# Editing a nanobody against a DUF503 domain-containing protein

The target was a DUF503 domain-containing protein from Poribacteria bacterium, possibly just one domain of it.

Target sequence: MVVGICTLYLVLPSGSSLKEKRQVVNSIRDRIKSRYNVSIAEVDNHNSIRQITIGIACVSNSLGHARKIMSNIIEFVGQNYIYETFDYEVEII

Starting nanobody, numbered sequentially like the target: QVQLQESGGGLVQAGGSLRLSCAVSGIIFSTYQLYWYRQAPGKQRELVAIIHSDGLIIYADSAKGRFTISRDNTKNTVYLQMDNLKPEDTAVYYCNASKKLTPYWGQGTQVTVSS

A model of the two together, with the target as the first chain:
Amino acid sequence: MVVGICTLYLVLPSGSSLKEKRQVVNSIRDRIKSRYNVSIAEVDNHNSIRQITIGIACVSNSLGHARKIMSNIIEFVGQNYIYETFDYEVEII
Amino acid sequence: QVQLQESGGGLVQAGGSLRLSCAVSGIIFSTYQLYWYRQAPGKQRELVAIIHSDGLIIYADSAKGRFTISRDNTKNTVYLQMDNLKPEDTAVYYCNASKKLTPYWGQGTQVTVSS
């Protein structure tokens, strides 16, 4: 049994509002949850207007499957949102 | 002190090629995500490409098929190879290095593509 862990870091462009940030966070969470069997939540920077930190976890029987899920999520977010910066960390335990 | 220095910009005819470089110091380069952005006069800055520390590459639609991002962790340098350049590629190109939520920006290098 392996556990895949992904942390996503986004910085939104200057001039974003907290409402716009929450719309982005909700969109990421809802679209990821509908596509993948993962747990997902905003895990830090809740009060920041521009900074988004999202945690994602999955359980799998294979390291390759866990990596593929996380890679697909990273690619989806990277391709489908407007940001100033986009980073992530992946760990499989 | 973190420093990013872009180079390789200039004037080129349409259909030509340029290779941009960005030398980075003051960070553990191999652990950072590297970005190329561009900004044309009167337009918003737009993403061109990202290369992650693990090798994942993401291109904006405008760059796919013509531009190639790469990195050399032994030289602390990120590159943008730009082929088949068009006048609409004319912009200031910026290098960015970021990890988690902390970005560092270069000052930019001008690319001008004449028709």

All structures and binding outcomes here were predicted by computer, not measured.

## H52K

Our calculations indicated that H52K, in the binder's CDR2, disfavored complex formation. The histidine had hydrogen-bonded to target strand residues D87 and Y88, including the Y88 backbone, and packed against Y88. Lysine gave no reliable binding pose, suggesting that a flexible positive chain could not replace the ring, even near an aspartate.

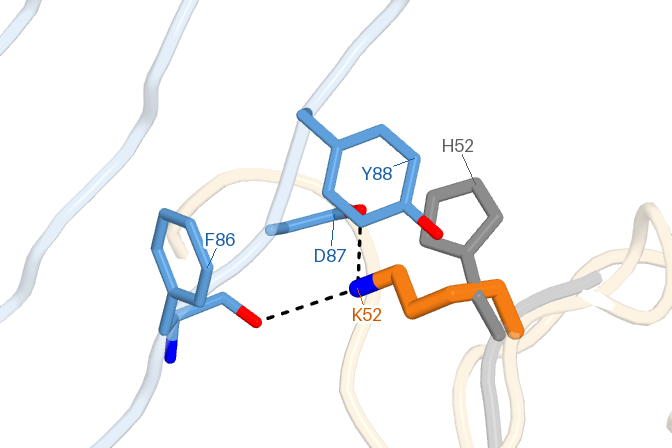
H52K beside target F86, D87 and Y88, with the old side chain gray, the new one orange and target residues blue. Dashes in these pictures mark polar contacts in a single prediction; some don't hold up in repeat predictions, and the text doesn't count them.

## H52N

Predicted binding after H52N was much weaker, and the nanobody again could not be placed with confidence. Asparagine can mimic some of histidine's hydrogen bonding, but it lacks the ring that had probably mattered for packing against target Y88.

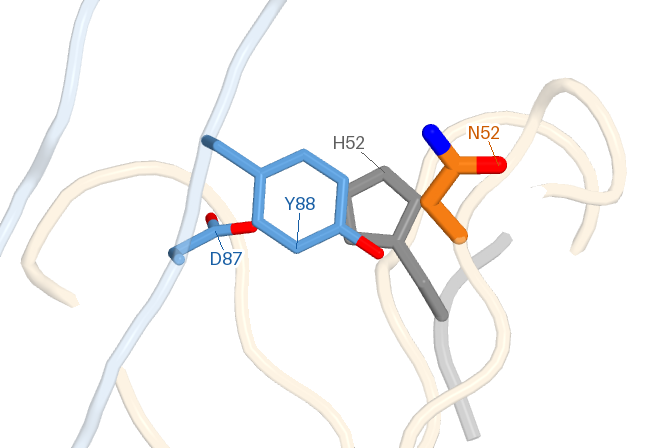
H52N with target D87 and Y88.

## H52W

The predicted affinity of H52W was improved. Tryptophan gave up histidine's hydrogen bonds, bonded instead to the target F86 backbone, and packed against both F86 and Y88. Binder L56 also gained contact with target E75. A broader aromatic surface apparently suited this aromatic patch, and the variant became the parent sequence.

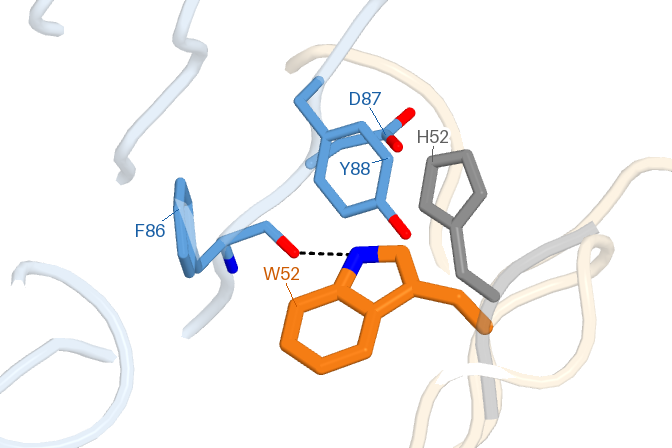
H52W with target F86, D87 and Y88.

## Q33K

For Q33K, in CDR1, the computed verdict on binding was strongly unfavorable. Glutamine had rested against target D87 and hydrogen-bonded to it. Lysine might have formed a salt bridge there, yet no dependable pose emerged. Its long, charged chain may have been hard to accommodate.

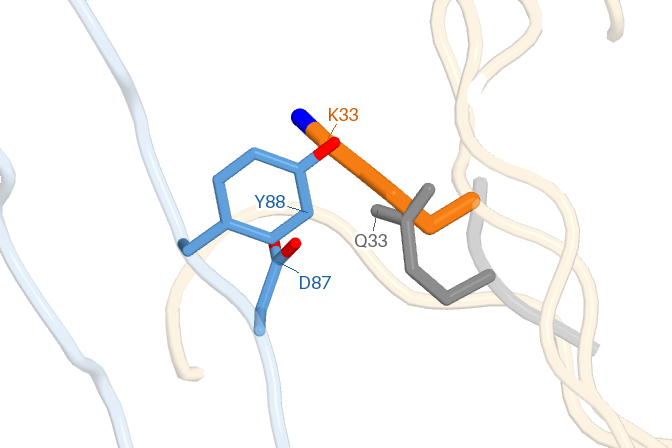
Q33K with target D87 and Y88.

## Y35T

The predictions marked Y35T, also in CDR1, as probably neutral. Tyrosine had packed on target T85 and hydrogen-bonded to the F86 backbone, whereas threonine made no lasting contact. Other binder residues may have compensated: Q33 moved its hydrogen bond from target D87 to the F86 backbone, W52 bonded to D87, and L56 reached target I74. The parent sequence kept tyrosine.

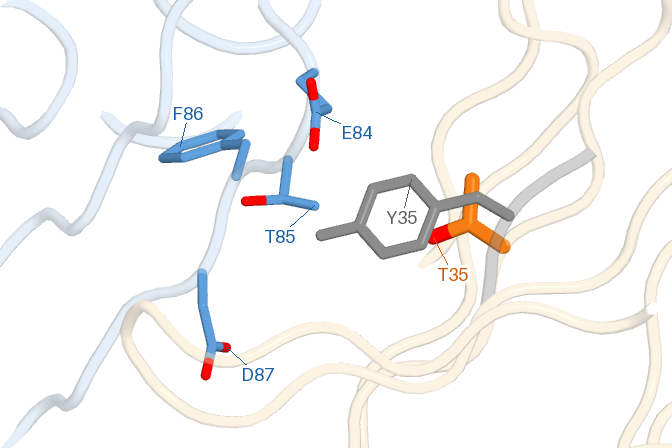
Y35T with target E84, T85, F86 and D87.

## L101F

In this model, L101F appeared to leave the nanobody better at binding. Like leucine, phenylalanine at this CDR3 position lay against target Y9, V11 and Q51, but its larger ring probably covered that surface more fully. Elsewhere, binder K64 and the backbone of binder Y59 gained hydrogen bonds to target Q79. The edit joined H52W in the parent sequence.

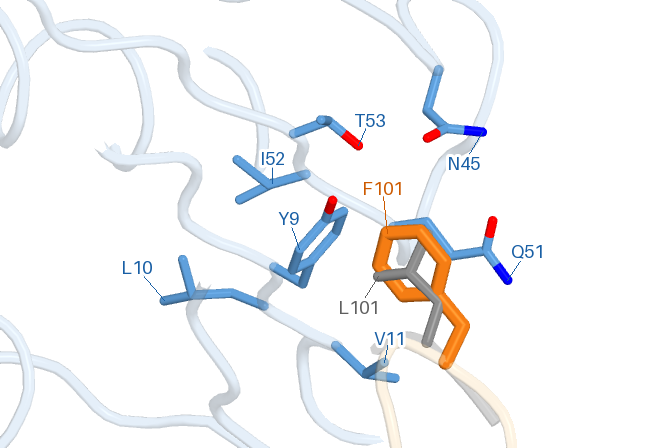
L101F with target Y9, L10, V11, N45, Q51, I52 and T53.

## K100W

Our calculations indicated that K100W, in CDR3, strongly disfavored complex formation. Lysine had packed along target Y9 and formed a salt bridge with E89, while its backbone hydrogen-bonded to D87. Tryptophan produced no trustworthy pose. Losing the charge pair, adding a bulky ring, or both could have been responsible.

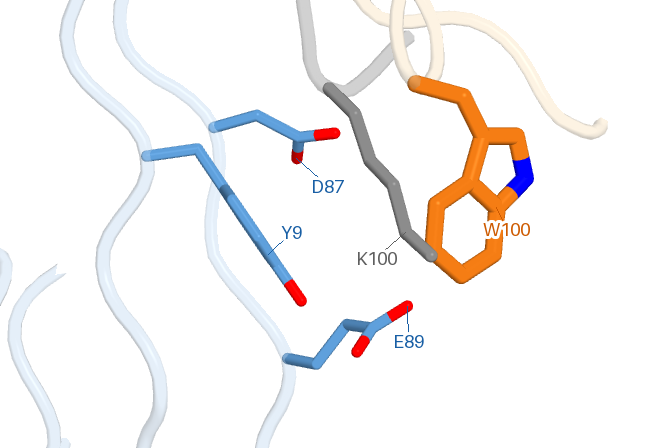
K100W laid onto the parent sequence's pose, with target Y9, D87 and E89.

## Y35L

Binding after Y35L was predicted to be about the same. Leucine lost tyrosine's contacts with target T85 and F86 and only grazed E84. As with threonine, binder Q33 switched from target D87 to the F86 backbone, while binder W52 bonded to D87, this time also packing against it. That rearrangement may have offset the loss, and the edit was not kept.

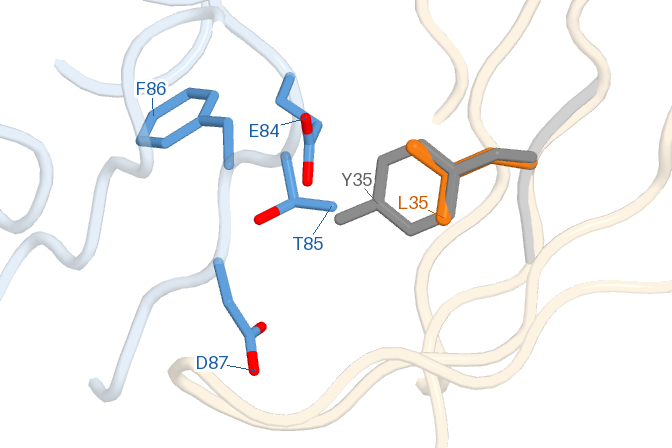
Y35L with target E84, T85, F86 and D87.

## F101R

The predicted affinity of F101R was severely compromised. Arginine still lay against target Y9, V11 and Q51 and even added hydrogen bonds to N45 and T53, although binder K100 lost its packing on Y9. Since leucine and phenylalanine had both fared better, the likely cost was stripping water from a charge on a partly hydrophobic patch.

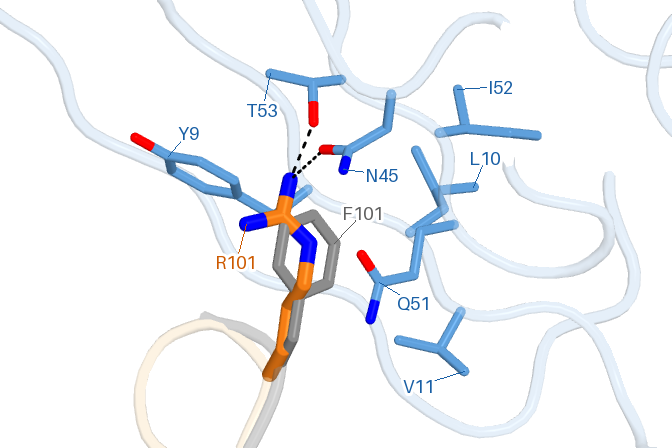
F101R with target Y9, L10, V11, N45, Q51, I52 and T53.

## D54G

Looking at D54G, in CDR2, the modelled effect on binding was unfavorable. Aspartate had hydrogen-bonded to target Y88 and packed against it, while glycine made no persistent contact. Removing the side chain probably cost that support and may also have loosened the loop.

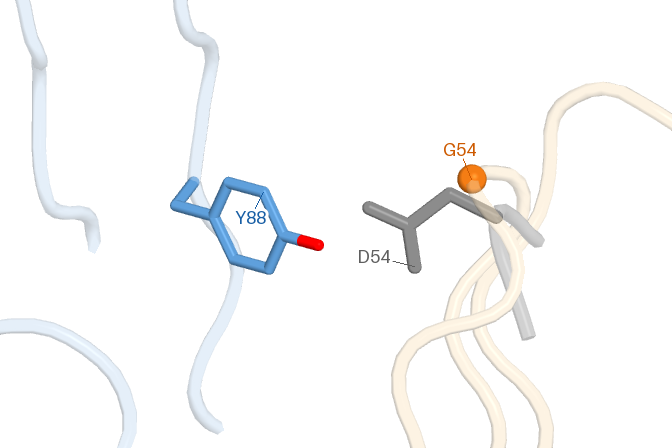
D54G with target Y88.

## Y59F

Y59F, in CDR2, was computed to be a probably neutral change. This position hydrogen-bonded to target Q79 through its backbone, and phenylalanine did the same. The tyrosine hydroxyl therefore seemed dispensable, though removing it offered no advantage and the parent sequence stood.

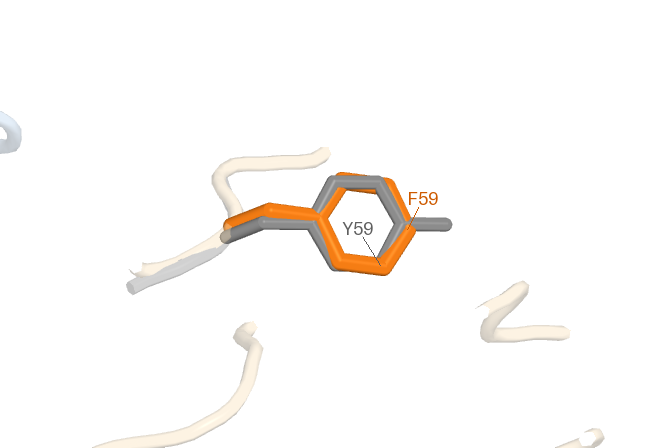
Y59F, with no target residue near enough to be drawn.

## I58R

In this model, I58R appeared to leave binding essentially unchanged. Isoleucine at this CDR2 position had rested on G78 in a target helix. Arginine packed on G78 and Q79 and hydrogen-bonded to the G78 backbone, and binder Y37 gained packing on target E84. However, binder L47, L56 and Y59 lost their contacts with target Y83, E75 and Q79, respectively. Gains and losses seemingly cancelled, and isoleucine stayed.

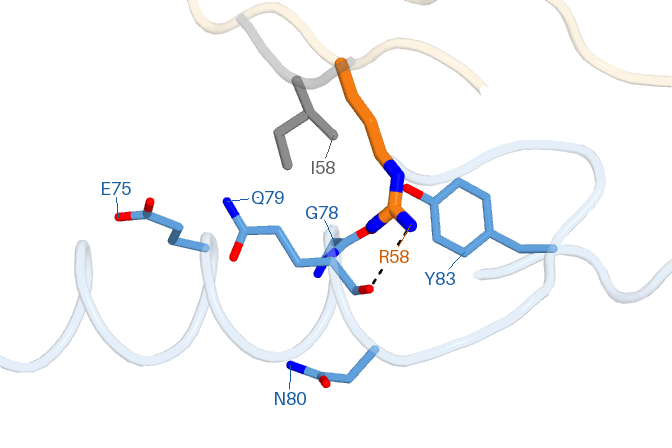
I58R with target E75, G78, Q79, N80 and Y83.

## K99P

Our calculations indicated that K99P, in CDR3, strongly disfavored the complex, leaving no credible pose. Lysine had only brushed target D87, so lost contact explained little. Proline restricts the backbone and removes its amide hydrogen, which may have distorted the loop carrying binder K100 and F101.

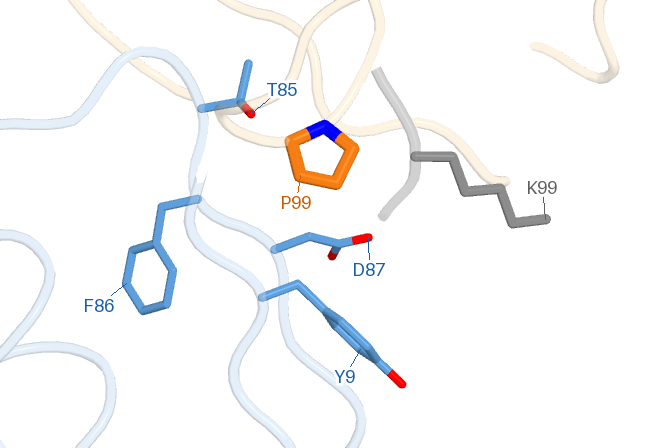
K99P laid onto the parent sequence's pose, with target Y9, T85, F86 and D87.

## S98K

Predicted binding after S98K was much weaker. Serine at this CDR3 position had touched target T85 only lightly, but with lysine the model could not settle on a binding arrangement. There was probably too little room beside the target strand for a long, charged side chain.

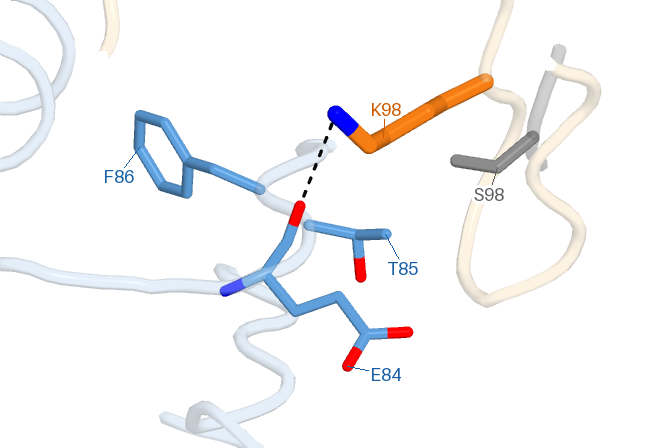
S98K with target E84, T85 and F86.

## Y35V

The predicted affinity of Y35V was essentially unaltered. Valine kept no stable contact where tyrosine had met target T85 and F86. Binder Q33 again shifted its hydrogen bond from target D87 to the F86 backbone, and binder W52 did the reverse. Neighboring residues thus seemed able to adjust to a smaller side chain, without any net gain, so tyrosine remained.

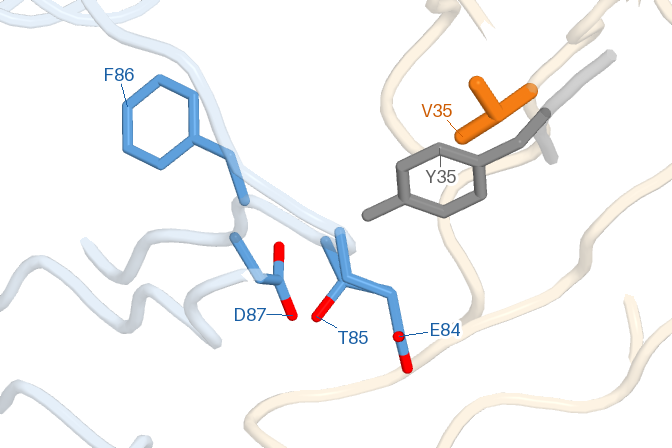
Y35V with target E84, T85, F86 and D87.

## I58P

For I58P, the computed verdict on binding was strongly unfavorable. Isoleucine had packed on target G78, whereas proline yielded no reliable pose. Because arginine had been tolerated here, the problem probably lay in proline's effect on the binder backbone, next to the Y59 hydrogen bond with target Q79.

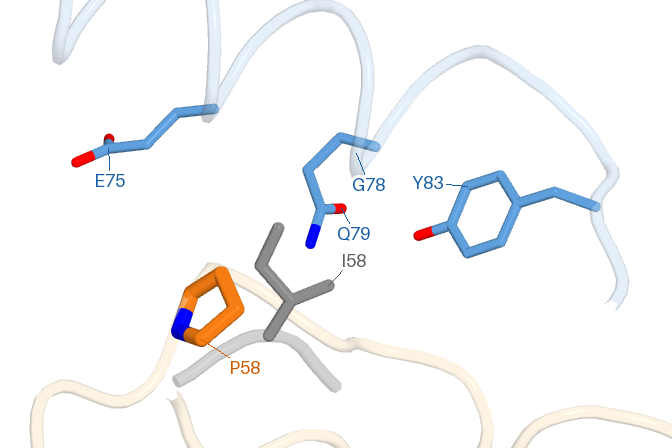
I58P laid onto the parent sequence's pose, with target E75, G78, Q79 and Y83.

## I50L

The predictions classed I50L, in CDR2, as probably neutral. Leucine packed against target Y83 as isoleucine had, although binder D54 lost its packing on target Y88. Either aliphatic shape seemed adequate against the tyrosine ring, and the edit was not carried forward.

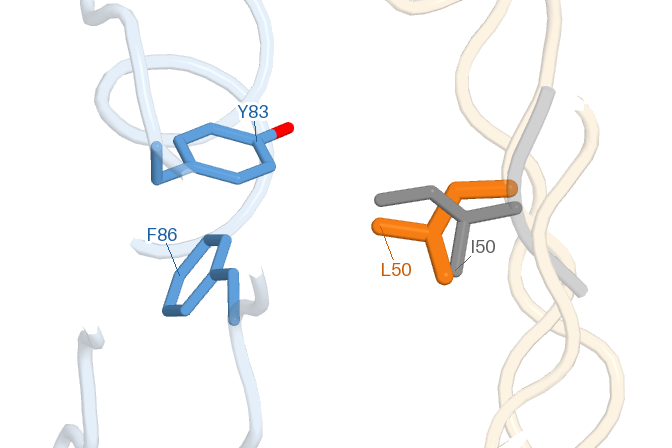
I50L with target Y83 and F86.

## Q33V

In this model, Q33V appeared to leave the nanobody better at binding. Valine kept the packing against target D87 but lost glutamine's hydrogen bond, so the contacts alone did not explain the gain. Given the poor result with lysine, a compact, less flexible side chain may simply have fitted best. This variant became the parent sequence.

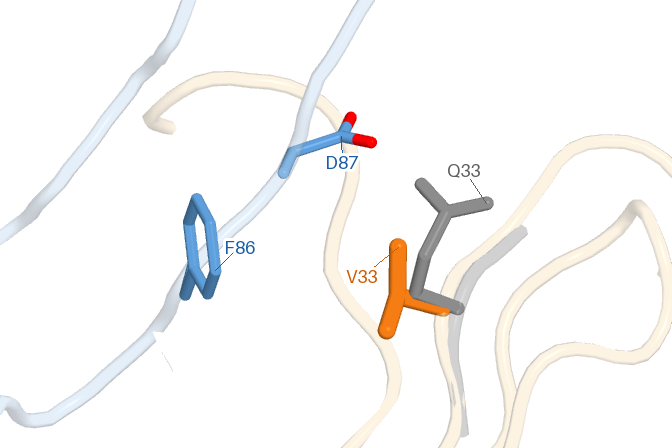
Q33V with target F86 and D87.

## The resulting design and the target's preferences

The best design overall carried Q33V+H52W+L101F. It was predicted to bind far better than the starting nanobody, with a confidently modelled interface.

Final sequence: QVQLQESGGGLVQAGGSLRLSCAVSGIIFSTYVLYWYRQAPGKQRELVAIIWSDGLIIYADSAKGRFTISRDNTKNTVYLQMDNLKPEDTAVYYCNASKKFTPYWGQGTQVTVSS

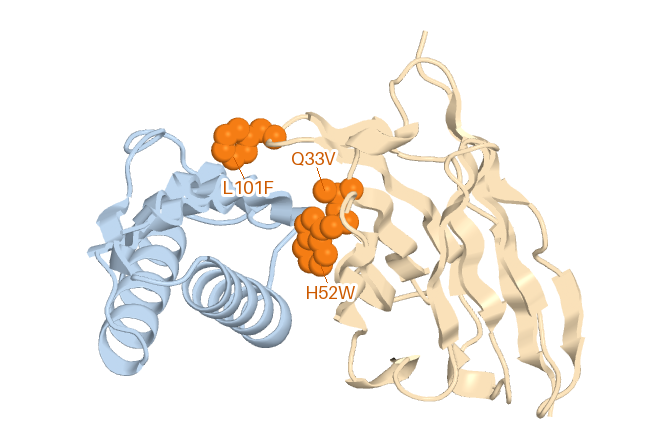
The whole final complex, with the target pale blue, the binder pale orange and side chains that differ from the start as orange spheres.

The predictions favored a binder that covered the target strand from E84 to E89 and the neighboring patch around Y9 and V11. They preferred large aromatic side chains at two binder positions: tryptophan at 52, against target F86 and Y88, and phenylalanine at 101, against target Y9, V11, Q51 and I52. Binder position 33 did best with a compact valine against target D87, and 98 with its small serine beside T85.

The predictions also favored keeping binder K100, paired with target E89, and binder D54, hydrogen-bonded to target Y88. In the final model, framework residues Y37, R45 and W105 engaged target E84, and L47 lay against target Y83, though none was varied. Binder position 35 tolerated smaller uncharged residues, 50 accepted leucine, 58 arginine and 59 phenylalanine.

The edits to avoid, by these predictions, were positive charges at binder positions 33, 52, 98 and 101, proline at 58 or 99, asparagine at 52, glycine at 54 and tryptophan at 100. Overall, well-fitted packing appeared to matter more than extra hydrogen bonds, and a nearby acidic residue on the target was not reason enough to add a lysine.